Client: The target is a sulfatase-modifying factor enzyme-like domain-containing protein from Chloroflexota, possibly one domain of it: MDGHKVGGGEWSRVHVAWRDVVAFCQWLSQASERMFRLPTEAEWEKASRGNDGRIFPWGDQSPDRTRCNFNMHVGDTTPVGQYPQGVSPFGALDMAGNVWEWTSSLWGKSSGRPDFAYPYDPQDGREDLSASGTMLRVLRGGAFRRSAKLVRCAMRNWHGPSLCYGDLGFRVTASHLHS

The starting minibinder is: MDADQQRVTIRSDDGDDEIIWLAFPNRAFRRFKKYDDLLRRGASPDDPRVRRLKRELLELVERLLRQ

Predicted structure:
Amino acid sequence: MDGHKVGGGEWSRVHVAWRDVVAFCQWLSQASERMFRLPTEAEWEKASRGNDGRIFPWGDQSPDRTRCNFNMHVGDTTPVGQYPQGVSPFGALDMAGNVWEWTSSLWGKSSGRPDFAYPYDPQDGREDLSASGTMLRVLRGGAFRRSAKLVRCAMRNWHGPSLCYGDLGFRVTASHLHS
Amino acid sequence: MDADQQRVTIRSDDGDDEIIWLAFPNRAFRRFKKYDDLLRRGASPDDPRVRRLKRELLELVERLLRQ
Repeated sequence: MDGHKVGGGEWSRVHVAWRDVVAFCQWLSQASERMFRLPTEAEWEKASRGNDGRIFPWGDQSPDRTRCNFNMHVGDTTPVGQYPQGVSPFGALDMAGNVWEWTSSLWGKSSGRPDFAYPYDPQDGREDLSASGTMLRVLRGGAFRRSAKLVRCAMRNWHGPSLCYGDLGFRVTASHLHS
Repeated sequence: MDADQQRVTIRSDDGDDEIIWLAFPNRAFRRFKKYDDLLRRGASPDDPRVRRLKRELLELVERLLRQ
């Protein structure tokens, strides 16, 4: 069955597997003067939440249709930046809702229990990009079909690194290579 | 407006480094997939289509990284 068009354009058909995003970042890093990578889930959470333990990027007030794309109010993804009132403390947009976002962090082997739980420990092996493809990777942010509970900054989800879905995307970090 | 992309700079906790966060337009990733697929199927790095896709990708990334 062909993909279907919802919300317009070719962007609705881009399904991104974790492995492809990592390859993209590695290629960009080799081709440029910057290091590109997926954020860790800790970095993702900080970018969305800031330093004060807020529930959502804009604060503790419950989501509504001016702040994020959630709960099937639109019924599909929306272009980046349609929700300026949902901005994070650092100016990041769409951190709540719209699409789940890949992180580099491992969840574990099983959907039921994380092998890599909080508190976050960057030294416990959860950031191993070469781990078996049967290991699940952490998703953050929620998606357009998810309820308010699932778009919280602290919400962790997971998926297999070779799978892709229409409500699952990514963003990356870029930093200078110091020499 | 350019609602299909996002660039945000966030200062790292560990120092003076600024870390740029990028949300790419879908077309950037699709171009990478085409580029990668051509090479996987045996196209030369000198193939005009491979070179064009590489150049277009790097130009897009440069635009996104400019303030």

Consultant: All structures and binding effects here are model predictions, and experiments might show something different.

Client: The first variant is Q6L+I19F. In the binder's strands, Q6 lies against target V80 and L93 and hydrogen-bonds to the L93 backbone, while I19 touches target T173. What happens?

Consultant: Predicted binding is reduced. Binder L6 keeps both neighbors but cannot make the hydrogen bond, F19 meets target S175 instead, and binder A3 loses its backbone bond to target V80. Either replacement could be responsible.

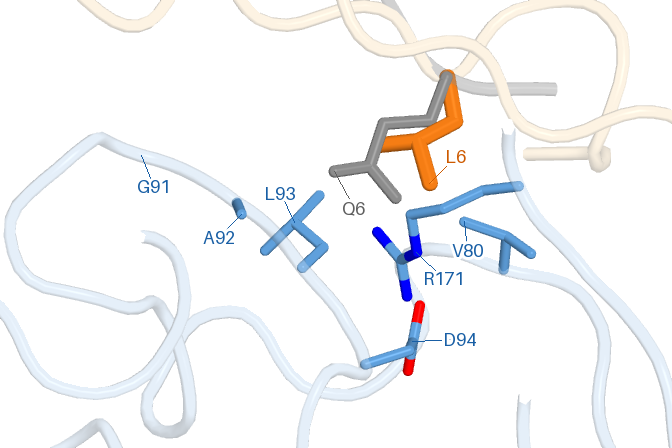
Q6L beside target V80 and L93, with the old side chain gray, the new one orange and target residues blue. Here and below, any dashes link polar atoms that lie close in one sampled model; the text follows the consensus of the predictions, so the two can differ.

Client: What about I10N+R30A? Binder I10 rests on target A47 and F90, and R30, in the first helix, contacts target V14 and forms a salt bridge with E10.

Consultant: Predicted binding is greatly reduced. Binder N10 retains only target F90, and A30 hardly reaches V14. A polar group on a nonpolar patch and a missing charge pair may both contribute.

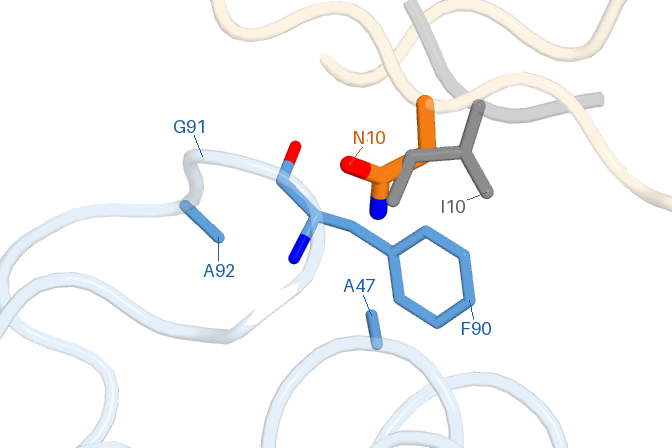
I10N with target A47 and F90.

Client: And N26I+Y35T? Binder N26 touches target W11 and V14 and hydrogen-bonds to the W11 backbone. Y35 lies against target W27 and hydrogen-bonds to it.

Consultant: The pair reduces predicted binding. Binder I26 keeps its neighbors without the bond, while T35 has no lasting target contact. Threonine is probably too short to replace the ring, though its share of the effect is unknown.

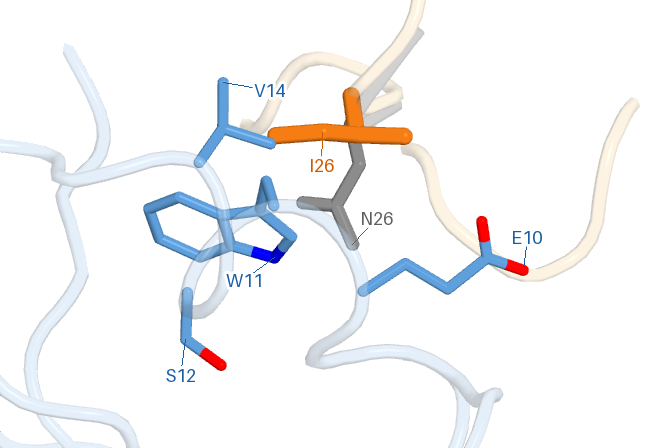
N26I near target W11 and V14.

Client: Next is W21L+F32W. On the binder's second strand, W21 contacts target P39, E43, W44, A47, R171 and T173. Helical F32 contacts target A23, F24 and W27.

Consultant: Predicted binding is essentially unchanged, so the starting sequence remains the working design. Binder L21 keeps only target P39 and R171, while W32 retains all three partners. The larger ring at 32 might offset a loss at 21.

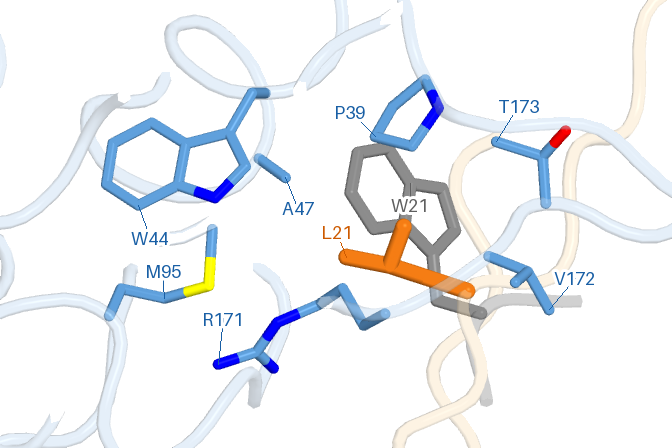
W21L among target P39, W44, A47, R171 and T173.

Client: How does Q6I+I10H fare? Binder Q6 has its bond to target L93, and I10 covers target A47 and F90.

Consultant: Here predicted binding is reduced. Binder I6 still touches target V80 and L93 but, like leucine, gives up the hydrogen bond, and H10 loses target A47. Both losses are plausible causes.

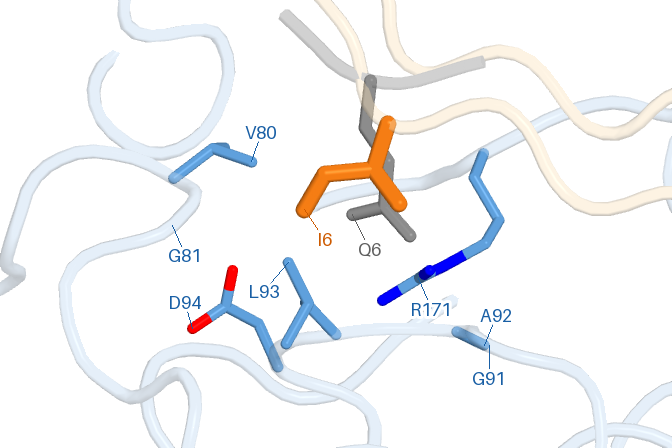
Q6I beside target V80 and L93.

Client: Then D4R+L22R? Binder loop residue D4 only grazes target V80, and L22 shares a backbone hydrogen bond with target V172.

Consultant: Predicted binding is reduced again. Binder R4 remains marginal, and R22 only brushes target R171 and V172, without the backbone bond. A long, charged side chain may disturb the strand pairing, although R4 could also matter.

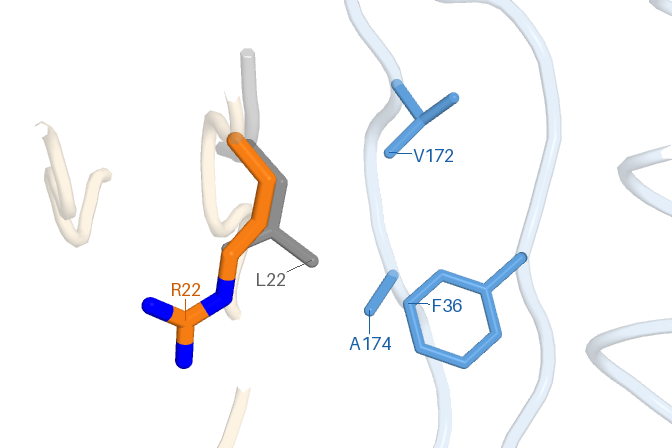
L22R near target F36, V172 and A174.

Client: What does N26V+K54Y do? Binder N26 is bonded to the target W11 backbone, and K54, in the second helix, touches target W27.

Consultant: It leaves predicted binding about the same and is not kept. Binder V26 touches only target V14, while Y54 reaches W27 and A31. Either the lost bond matters little or the tyrosine compensates.

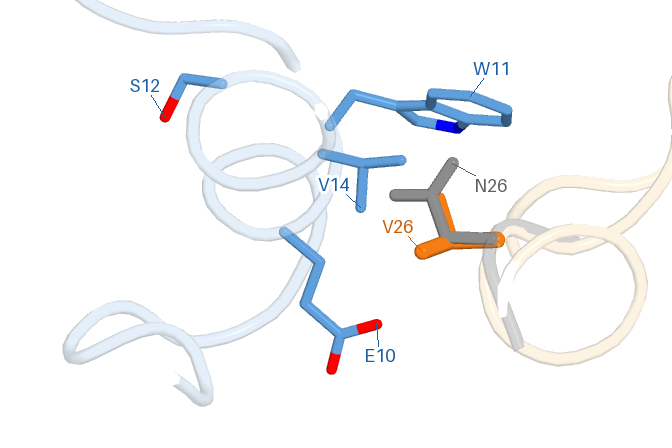
N26V near target W11 and V14.

Client: And Q5V+Y35H? Binder Q5 skims target V80, and Y35 has its contact and hydrogen bond with target W27.

Consultant: Predicted binding is reduced. Binder V5 makes no persistent contact, and H35 stays against target W27 without the bond. Together with the threonine variant, this suggests tyrosine suits position 35, though neither variant isolates it.

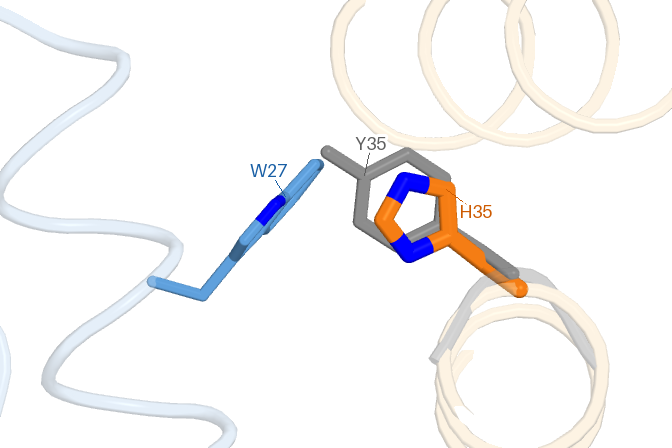
Y35H beside target W27.

Client: What about I10H alone, where the binder's isoleucine meets target A47 and F90?

Consultant: That is enough to reduce predicted binding. Histidine keeps target F90 but loses A47, as asparagine does. The patch appears to prefer a branched, nonpolar side chain that spans both.

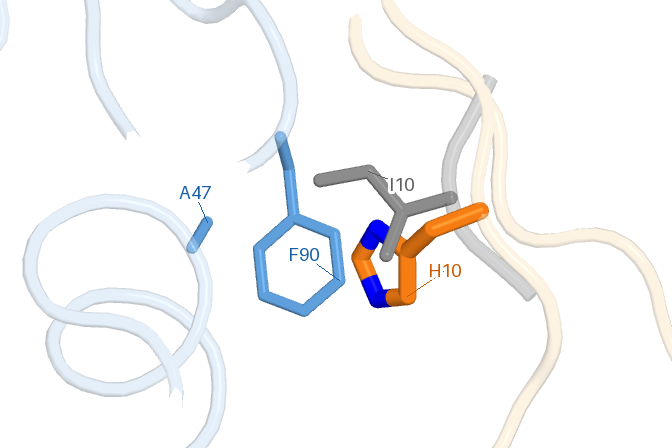
I10H with target A47 and F90.

Client: Next is A23Q, on the binder's second strand, where alanine scarcely reaches target R171.

Consultant: Predicted binding is improved, and this becomes the working design. Binder Q23 contacts target V80 and R171 and hydrogen-bonds to R171. Glutamine's length and amide probably let it use surface that alanine leaves empty.

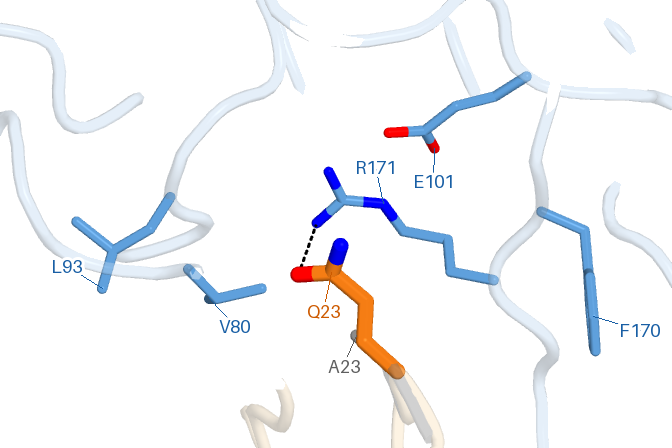
A23Q near target V80, F170 and R171.

Client: And W21L by itself on that design? The binder's tryptophan spans the target pocket around P39, W44 and R171.

Consultant: Predicted binding is reduced. Leucine holds only target R171, so the broad ring seems necessary to fill the pocket. This hints that F32W compensates in the earlier pair, though the backgrounds differ.

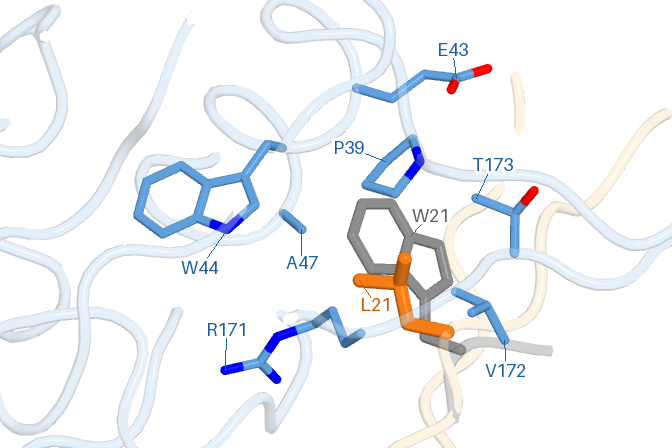
W21L among target P39, E43, W44, A47, R171 and T173.

Client: What of D13E? In a binder loop, D13 forms a salt bridge with target K46.

Consultant: Predicted binding is effectively unchanged, and the replacement is not kept. Binder E13 makes the same bridge, so the loop apparently tolerates the extra length.

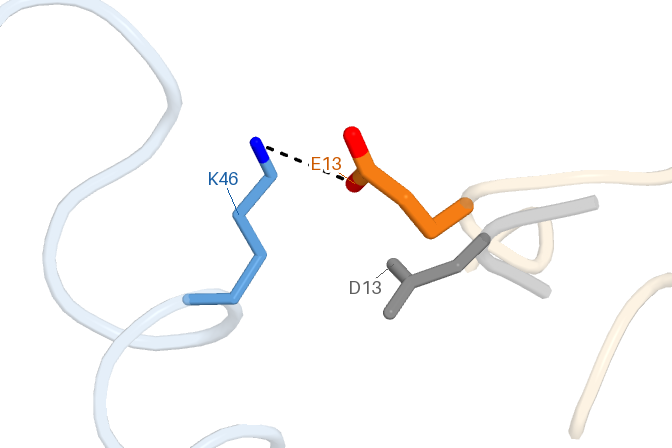
D13E beside target K46.

Client: Then R11I+I20V? Binder R11, on the first strand, has no regular target contact, and I20 shares a backbone bond with target A174.

Consultant: Predicted binding is sharply reduced. Binder I11 still makes no contact and V20 keeps the bond, although Q23 loses its bond to target R171. The contacts do not explain so large an effect.

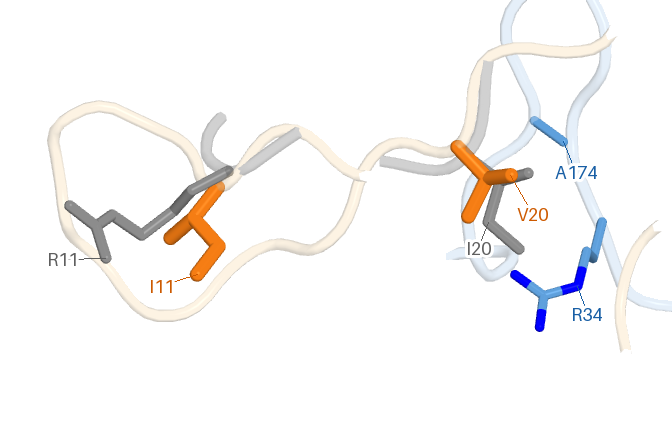
I20V and R11I with target R34 and A174.

Client: How about Q5E+D13G? Binder Q5 lightly touches target V80, and D13 pairs with target K46.

Consultant: This pair improves predicted binding and becomes the working design. Binder E5 remains peripheral, G13 gives up the salt bridge, and Q23 loses its bond to target R171, so the contacts offer no explanation. Glycine may ease the turn between strands, but neither replacement is isolated.

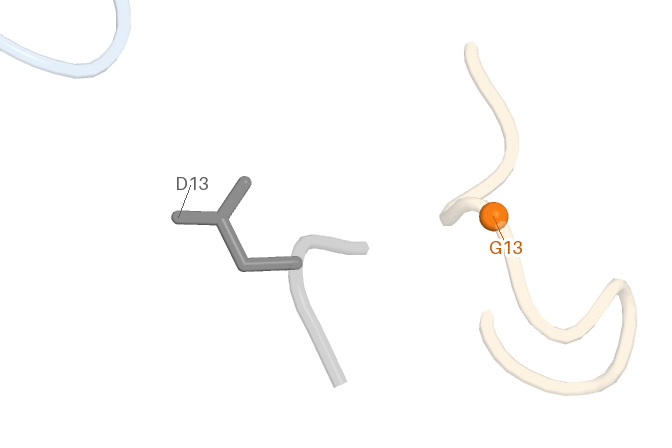
D13G, with the old binder laid onto the new pose and no target residue close enough to draw.

Client: Next is N26P+F32W. Binder N26 now only grazes target V14, while F32 sits against target A23, F24 and W27.

Consultant: Predicted binding is improved, and both carry into the working design. Binder P26 contacts target E10, W11 and V14, and W32 keeps its three partners. Proline may steady the start of the helix, and tryptophan may cover the aromatic patch more fully, but the credit cannot be divided.

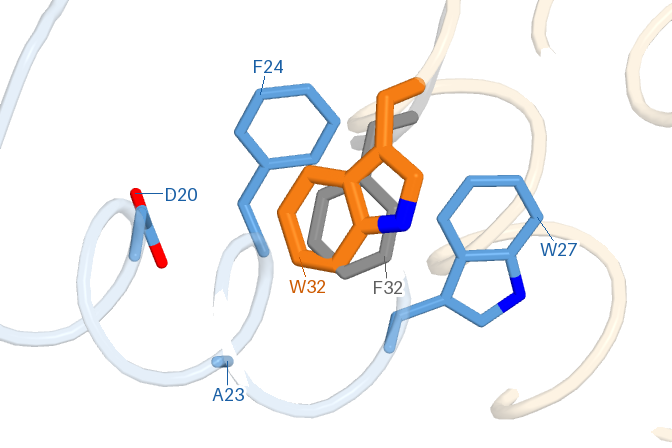
F32W with target D20, A23, F24 and W27.

Client: And E18L? Binder E18, on the second strand, has no consistent target contact.

Consultant: It reduces predicted binding. Leucine finds no partner either, and binder Q23 loses contact with target W11. The cause is unclear, though an exposed nonpolar group may be unfavorable.

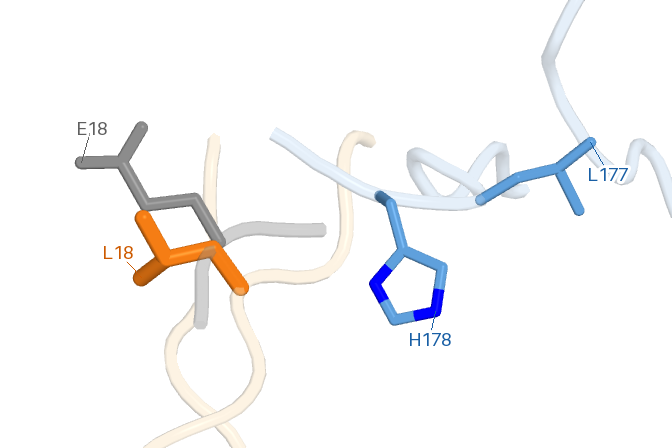
E18L near target L177 and H178.

Client: Which design is best overall?

Consultant: The one carrying Q5E+D13G+A23Q+N26P+F32W, whose predicted binding is greatly improved over the start, with a confidently modelled interface: MDADEQRVTIRSGDGDDEIIWLQFPPRAFRRWKKYDDLLRRGASPDDPRVRRLKRELLELVERLLRQ

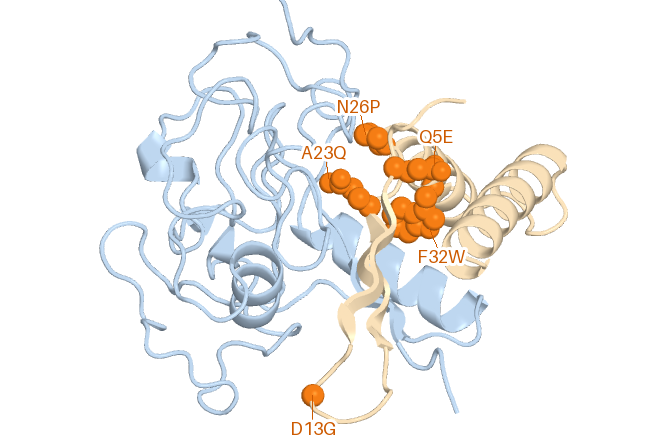
The final complex, with the target pale blue, the binder pale orange and side chains that differ from the start as orange spheres.

Client: So what does this target want from a binder?

Consultant: The predictions favor a strand whose backbone pairs with target V172 and A174 through binder positions 22 and 20. Single replacements give the clearest support for a large aromatic at 21, a branched nonpolar residue at 10, and glutamine at 23, which ends up touching target W11 and R171 and bonding to the F170 backbone.

Paired replacements give weaker support for binder Q6 bonding to target L93, R30 beside V14, Y35 against W27, and P26 together with W32. Binder F24, F29, L57, L58 and L65 supply further nonpolar contact, but no variant changes them. The salt bridge to target K46 appears dispensable.

The predictions argue against shrinking binder position 21, making 10 polar or putting leucine at 18, and less certainly against arginine at 22. They also strongly disfavor R11I+I20V, so even replacements that preserve their own contacts need care.